A protein surface that mixes oily patches with charges of both signs is awkward to bind. A partner has to bury greasy side chains against the patches, yet every charge it covers needs an answer: a partner of opposite sign, or a hydrogen bond to replace the water it loses. The site here is of that kind. Leucine, isoleucine, phenylalanine and tyrosine side chains sit among arginines, lysines, a glutamate and an aspartate, with loops offering exposed backbone between them.

The target is an acetyltransferase from a Hyphomicrobiaceae bacterium, a member of a broad class of enzymes that move acetyl groups onto other molecules. The sequence used may be one domain of it.

Target sequence: MPDRPGRNGKVPIPILILGNTSFSEEIADLVSETPEFCVVGFVENLDRQRCESEFLGKPIHWVDTIPELVSSCRFLCGIGTTRRKSYIAQVTSLGAQFATLIHPTSHRSATSTIDAGSILSVNSVLAAHAHVGEHVIINRSVTVGHHTHIGSYTTIGPGVNLAGRCKIGECSYIGIGATIVDGISIGSHTVIGAGSVVVADVPDNVCVVGVPARIVKTGIDGK

The binder is a 64-residue miniprotein. Two helices, joined by a loop, supply its contacts with the target.

Starting binder sequence: GILKAIMEAALQVMFRTDQILDENNDFSTDSGSELTEEEEDELDKIYIAAKKLLEAAEALDAAQ

The two are predicted to dock like this:
Amino acid sequence: MPDRPGRNGKVPIPILILGNTSFSEEIADLVSETPEFCVVGFVENLDRQRCESEFLGKPIHWVDTIPELVSSCRFLCGIGTTRRKSYIAQVTSLGAQFATLIHPTSHRSATSTIDAGSILSVNSVLAAHAHVGEHVIINRSVTVGHHTHIGSYTTIGPGVNLAGRCKIGECSYIGIGATIVDGISIGSHTVIGAGSVVVADVPDNVCVVGVPARIVKTGIDGK
Amino acid sequence: GILKAIMEAALQVMFRTDQILDENNDFSTDSGSELTEEEEDELDKIYIAAKKLLEAAEALDAAQ
């Protein structure tokens, strides 16, 4: 009988997750399905009393204790909003270094890139020459078309289809099930409503909804 | 000093408003939003104001 090779000699990298909410639980579940990482705890920065309890059977660490942990752990952000940028900056100033989480069911073209702190979730696809910035959340069942660029801190909701040659700015939120046609530029700090079909460029700091998408709000700052 | 205290307070408002919005995010399929559209708009306004305060305080602190 042939021996089954195990993971002998490889210890998973310990992960601390920023946040302890339902999205944080989803990220913990994704980590549990990767061979290279394991969840060892969560981080709380608002309510120190939460650190007296556990979340998902793991300790919750108060943010000020992170300097004691950065040499032994990598980090992921379990906050789904584009505004997570400030929390990420807080913990980065304390020395945190972030992992890149790639779910095993996802597909990445060899010519695509995805930068640190980003998450590529279940059944999602990065096509040829797709480029994903730092701390981007690409939710489950997302397609990122060829030569499409996604700016840092952007959240792509589940089931979103980005066609080819799109450019998405930073800190933008693309709602569940939206479709962005070929060659579209979407600005920064902008929100695309759930189920919208975007057929024209969208500027910074607006919310668009509908089929075809139309601006319904201006002067916003992501979601 | 006083500028650092202001920056900390602004960050706390930003984090608190974001936590509330994240817990009520539309892509959380299990419970839906507990916030009205008006309540979300008010939290957005509070967040934006706190962020502007943080940026102003940071600029003043850097100039010292």

All the structures and binding outcomes described here are computed by a prediction model; none has been measured in a laboratory.

Each candidate below alters the incumbent, the best design so far. A candidate predicted to bind better becomes the new incumbent, and its changes are carried forward; otherwise the incumbent stays.

## Phe15Thr

Phe15 lies on the binder's first helix, where its ring packs against the target's Asn45, Leu46, Ser86, Tyr87 and Gln90. The change puts a small, partly polar threonine there.

This candidate is predicted to bind worse than the starting design, which remains the incumbent. Thr15 keeps only the contact with Leu46. New contacts form in the loop, from Phe27 to the target's Thr81 and from the backbone of Ser28 to Arg140, but they don't appear to make up the difference. The likely reason is size: threonine is too small to cover the patch that phenylalanine filled.

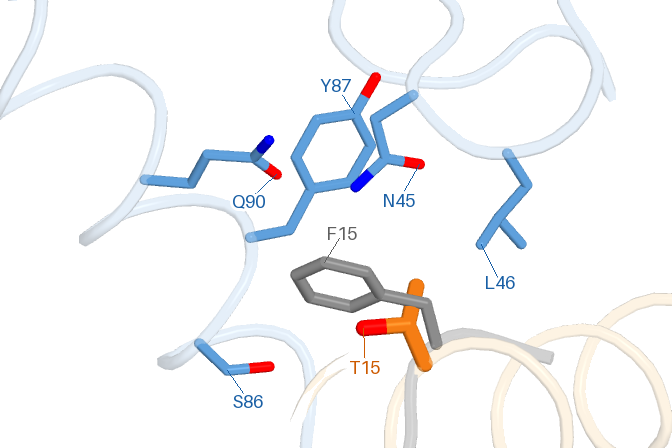
In this close-up of Phe15Thr, the old side chain is gray, the new one orange, and the target's Asn45, Leu46, Ser86, Tyr87 and Gln90 are blue. Here and below, any dashes link polar atoms that lie close in one sampled model; a bond that most other predictions lack is treated as absent in the text.

## Tyr47Met

Tyr47 is on the second helix and rests on the target's Arg83 and Asp221. Methionine replaces the aromatic ring with a flexible, greasy chain.

The model expects this one to bind far worse, so the incumbent stays. It finds no placement of the binder it can trust, which leaves no new contacts to interpret. One plausible inference is that the aromatic ring matters beside Arg83, since flat rings pack well against arginine and methionine has none.

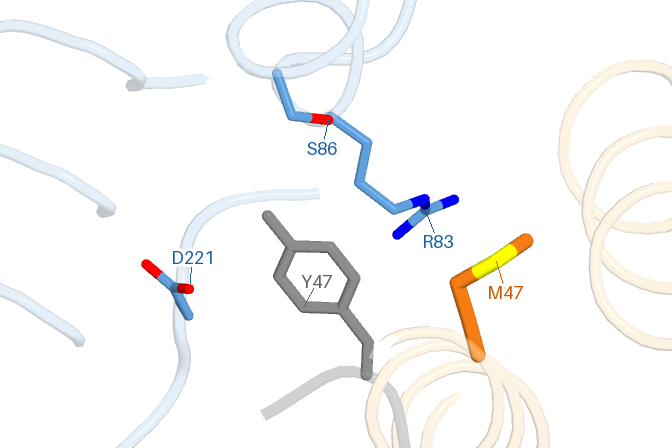
Close-up of Tyr47Met with the target's Arg83, Ser86 and Asp221.

## Asp26Tyr

Asp26 sits in the loop after the first helix and forms a salt bridge with the target's Lys223. Tyrosine offers a large ring in place of the negative charge.

The candidate is predicted to bind worse, and the incumbent is kept. Tyr26 still meets Lys223, through its side chain and a backbone hydrogen bond, but the salt bridge is gone. Nearby, Asp18 gains a salt bridge with Arg83 while losing its hydrogen bond to Thr81, and Phe15 lets go of Gln90. Losing the acid that answered a lysine probably costs more than the ring returns.

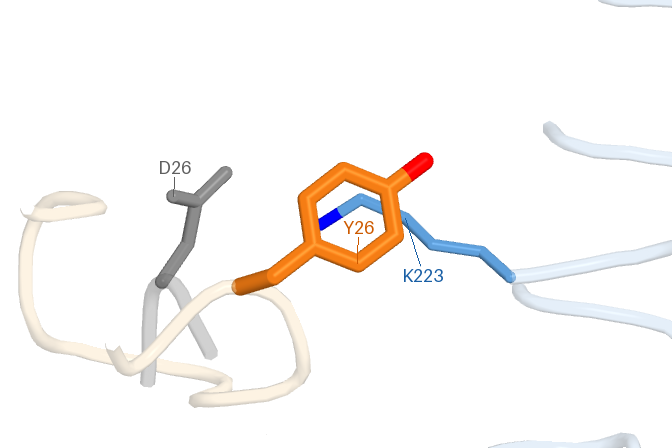
Close-up of Asp26Tyr at the target's Lys223, with the old binder laid onto the new pose.

## Asp18Glu

On the first helix, Asp18 hydrogen-bonds to the target's Thr81 and also touches Arg83. Glutamate carries the same charge on a side chain one carbon longer.

Even this modest swap is predicted to bind worse, leaving the incumbent in place. Glu18 reaches Ile79 and Arg83, but its hydrogen bond to Thr81 disappears. Since the charge is unchanged, the extra length is the likely culprit.

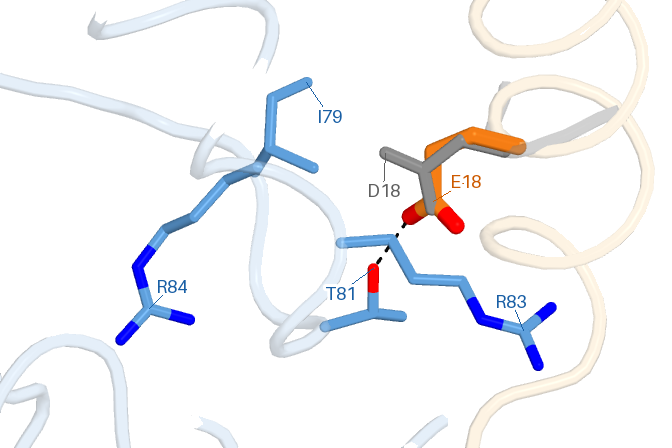
Close-up of Asp18Glu with the target's Ile79, Thr81, Arg83 and Arg84.

## Asp22Leu

Asp22, one turn further along the first helix, hydrogen-bonds to the target's Thr21 and to the backbone of Gly80, and packs on Ile79 and Thr81. Leucine is similar in size but has no polar group to offer.

Predicted binding gets worse, and the incumbent holds. Leu22 keeps its contact with Ile79 but gives up both hydrogen bonds. Asp26 and Ser28 each pick up a hydrogen bond to the target's Ser22, apparently without compensating. A greasy side chain probably leaves the polar groups here unsatisfied.

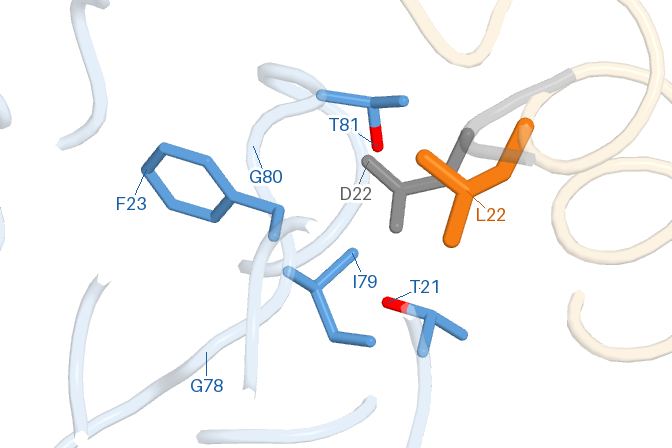
Close-up of Asp22Leu with the target's Thr21, Phe23, Gly78, Ile79, Gly80 and Thr81.

## Thr29Asp

Thr29 is in the loop and makes no steady contact with the target. Aspartate brings a negative charge to that spot.

This candidate is predicted to bind better and becomes the new incumbent, with Asp29 carried forward. The new side chain only grazes the target's Arg140 and Ile176. Its neighbors shift more: Phe27 now packs on Thr81 and makes a backbone hydrogen bond to Asn139, while Ser28 reaches Phe23. An acid near Arg140 is a favorable pairing of charges, which may be part of the gain.

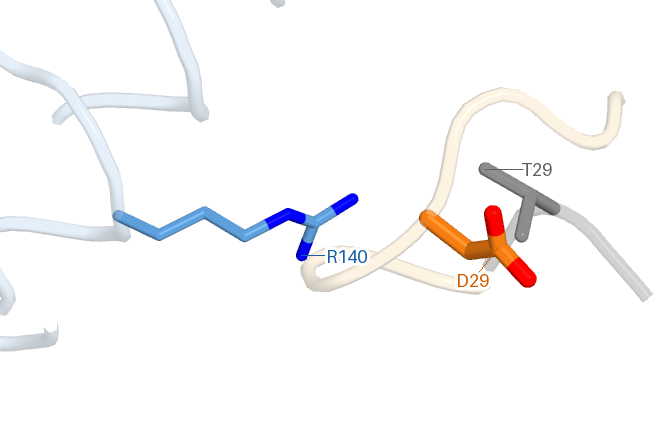
Close-up of Thr29Asp beside the target's Arg140.

## Tyr47Trp

The second helix's Tyr47 comes up again, still resting on the target's Arg83 and Asp221. Tryptophan keeps an aromatic surface but makes it larger.

The model ranks this candidate as a worse binder than the incumbent, which stays. Trp47 touches the same two residues, so its own contacts don't explain the result. Elsewhere, Glu23 loses a salt bridge with Arg50, and Phe27 trades its contacts with Thr81 and Asn139 for others with Thr155 and Pro158. The bulkier ring may be a poorer fit that disturbs the rest of the interface.

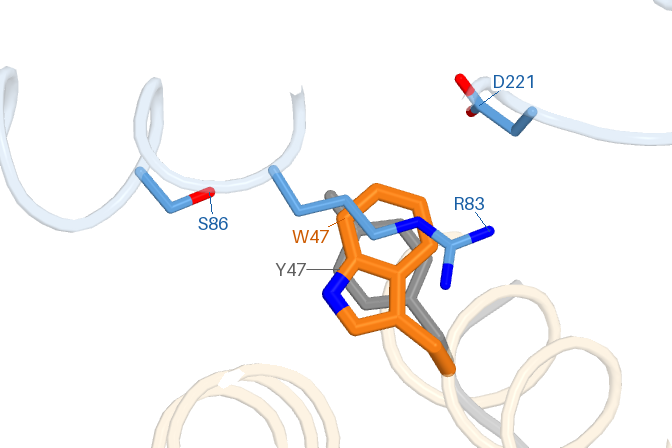
Close-up of Tyr47Trp with the target's Arg83, Ser86 and Asp221.

## Tyr47Gln

Here the same tyrosine, with the same two contacts, gives way to glutamine, which is polar, uncharged and has no ring.

The candidate is predicted to bind far worse, and the incumbent is unchanged. Again the model gives no dependable placement, so there are no contacts to compare. As with methionine, the missing aromatic ring is the simplest explanation.

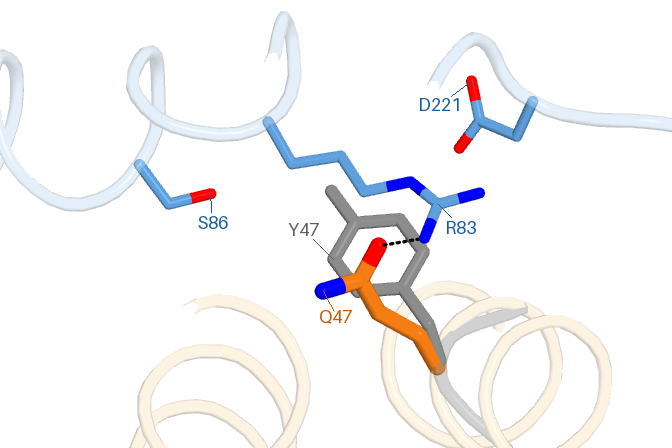
Close-up of Tyr47Gln with the target's Arg83, Ser86 and Asp221.

## Gln19Arg

Gln19, on the first helix, packs on the target's Leu46. Arginine is longer and positively charged, in a neighborhood that holds both Glu44 and Arg50.

This is predicted to bind better, so Arg19 joins Asp29 in the new incumbent. Arg19 keeps Leu46 and adds a salt bridge with Glu44. It also sits near Arg50, a like charge, and Asp22 loses its hydrogen bond to the backbone of Gly80. The new salt bridge probably outweighs both drawbacks.

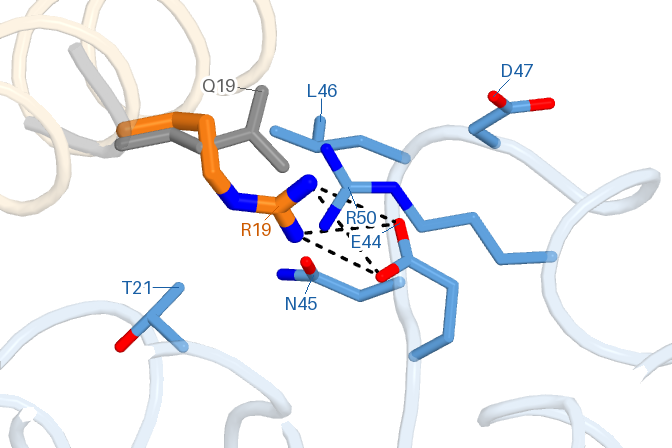
Close-up of Gln19Arg with the target's Thr21, Glu44, Asn45, Leu46, Asp47 and Arg50.

## Asp41Glu

Asp41, at the start of the second helix's contacts, forms a salt bridge with the target's Lys217. Glutamate keeps the charge and adds length.

Predicted binding is about the same, and the incumbent stays. Glu41 makes the same salt bridge, so either acid seems able to answer this lysine.

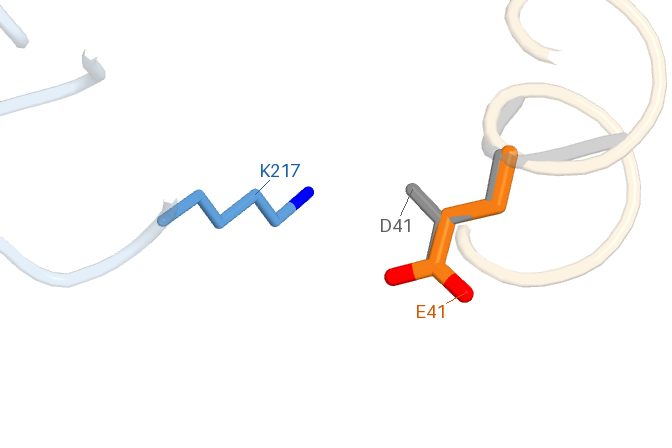
Close-up of Asp41Glu at the target's Lys217.

## Ala5Glu

Ala5 is near the beginning of the first helix and has no steady contact with the target. Glutamate places a charge there.

The candidate is expected to bind about as well as the incumbent, which is retained. Glu5 doesn't contact the target either, which fits the lack of effect.

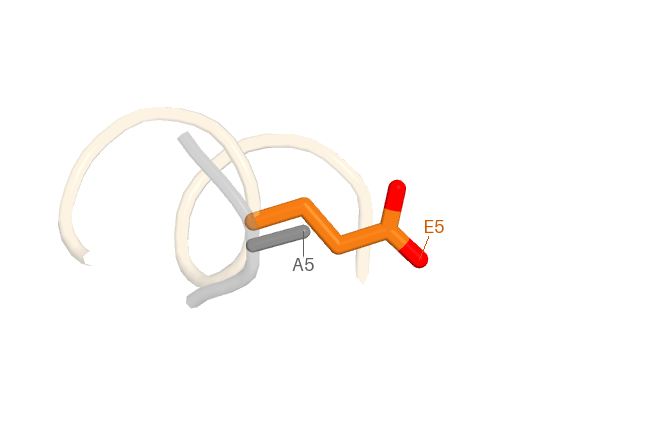
Close-up of Ala5Glu, with no target residue near enough to be drawn.

## Phe15Leu

In the current incumbent, Phe15 packs on the target's Leu46, Ser86, Tyr87 and Gln90. Leucine is smaller, but still fully hydrophobic.

No real difference in binding is predicted, and Phe15 remains. Leu15 holds on to Leu46, Ser86 and Tyr87, losing only Gln90. A greasy side chain of reasonable size seems sufficient here, even without a ring.

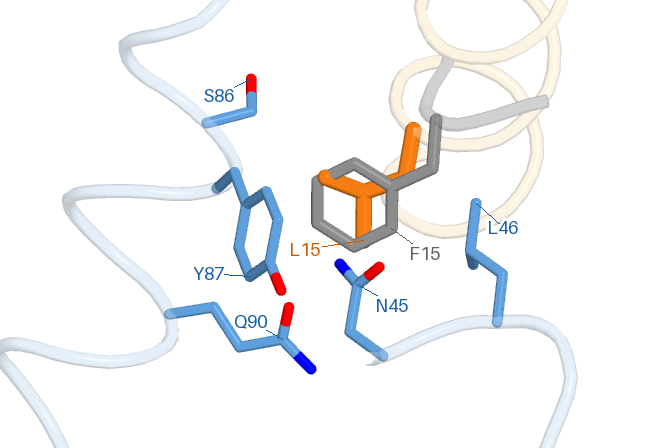
Close-up of Phe15Leu with the target's Asn45, Leu46, Ser86, Tyr87 and Gln90.

## Phe15Met + Ser31Gly + Lys45Arg

Three changes arrive together. Phe15 has the contacts just described, while Ser31 in the loop and Lys45 on the second helix have no steady contact with the target.

The combination is predicted to bind better, and all three changes enter the new incumbent. Met15 packs on Leu46, Ser86 and Gln90. Gly31 makes a backbone hydrogen bond to Lys223, Arg45 still touches nothing, and Asp22 regains its hydrogen bond to the backbone of Gly80. Flexible glycine may help the loop reach Lys223, but the three were never tested apart, so the gain can't be assigned to any one of them.

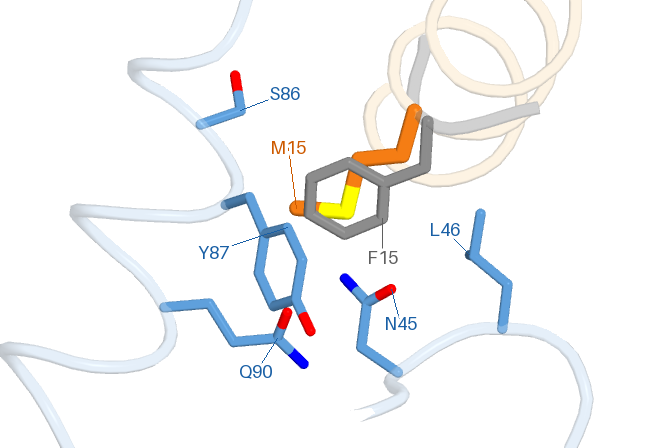
Close-up of the Phe15Met change with the target's Asn45, Leu46, Ser86, Tyr87 and Gln90.

## Asp22Trp

Asp22 now hydrogen-bonds to the target's Thr21 and the backbone of Gly80, and packs on Ile79. Tryptophan swaps the small acid for a large aromatic surface.

The candidate is predicted to bind worse, so the incumbent keeps its aspartate. Trp22 packs on Thr21, Ile79 and Thr81, but neither hydrogen bond survives. As with leucine, added greasy contact doesn't seem to repay the lost polar ones.

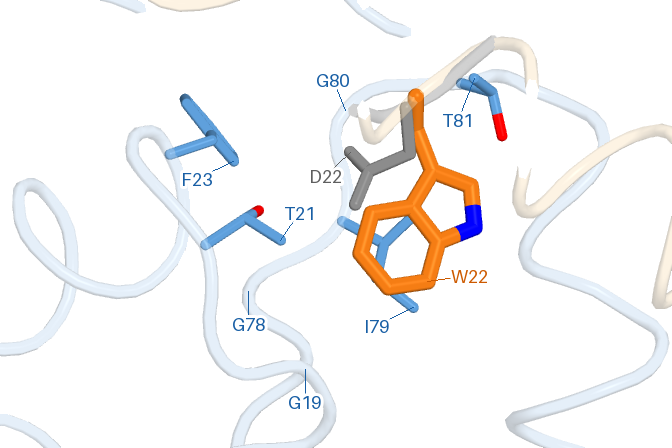
Close-up of Asp22Trp with the target's Gly19, Thr21, Phe23, Gly78, Ile79, Gly80 and Thr81.

## Met7Gln + Asp22Glu + Ser28Gly

Met7, on the first helix, has no steady contact with the target. Asp22 has the contacts listed above, and Ser28 in the loop packs on Phe23 and Glu26 while its backbone hydrogen-bonds to Arg140.

Together these changes are predicted to leave binding about the same, and the incumbent stays. Glu22 retains both hydrogen bonds and adds one to the backbone of Thr81. Gly28 loses the side-chain packing but keeps the backbone bond, and Gln7 remains out of contact. An acid at 22 preserves the polar contacts, though small effects from the three changes could be canceling out.

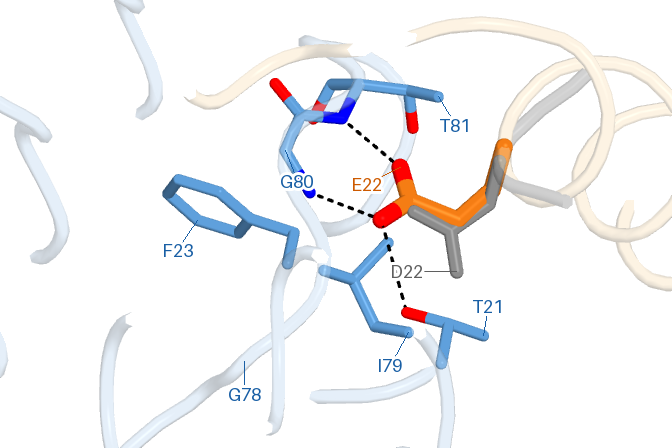
Close-up of the Asp22Glu change with the target's Thr21, Phe23, Gly78, Ile79, Gly80 and Thr81.

## Leu54Phe

Leu54 is far along the second helix and makes no steady contact with the target. Phenylalanine is larger and aromatic.

Predicted binding is about the same, so the incumbent is kept. Phe54 doesn't reach the target either, in line with the flat result.

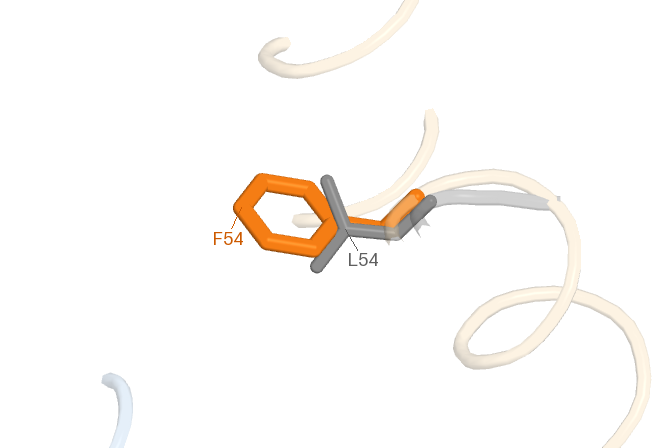
Close-up of Leu54Phe, with no target residue near enough to be drawn.

## The final design

The best design overall carries Thr29Asp, Gln19Arg, Phe15Met, Ser31Gly and Lys45Arg. It is predicted to bind far better than the starting design.

Final binder sequence: GILKAIMEAALQVMMRTDRILDENNDFSDDGGSELTEEEEDELDRIYIAAKKLLEAAEALDAAQ

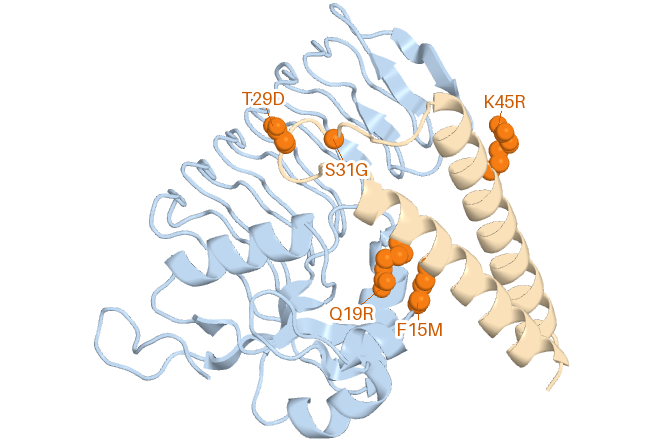
The whole final complex, with the target in pale blue, the binder in pale orange and the side chains that differ from the start as orange spheres.

## What this target wants from a binder

The predictions favor a binder that matches the site's charges precisely and saves its greasy side chains for the greasy spots. On the first helix, position 15 wants a hydrophobic side chain large enough to cover Leu46 and Ser86. Phenylalanine and leucine look equivalent, methionine appears only in a winning combination, and threonine falls short. Position 19 favors arginine, which can pair with Glu44.

Positions 18 and 22 want acids. Aspartate is preferred over glutamate at 18, beside Thr81. At 22, leucine and tryptophan both lose the hydrogen bonds to Thr21 and Gly80, while glutamate keeps them and seems tolerated, though it was tried only alongside other changes.

In the loop, an acid at 26 suits Lys223 and an aspartate at 29 suits the area around Arg140. Glycine at 31 may help, but its own effect is unproven. On the second helix, Tyr47 is the most sensitive position tested: losing the ring is predicted to be severe, and enlarging it is also unfavorable. Either acid serves at 41, opposite Lys217. Asp44, Ile48 and Lys51 also make contacts, with Arg83, Ile220 and Asp221 among their partners, but they were never varied, so their importance is only inferred.

What to avoid, then, is trading a well-placed acid for greasy bulk, shrinking the side chain at 15, or replacing Tyr47. Changes at positions that don't touch the target, such as 5 and 54, are predicted to matter little.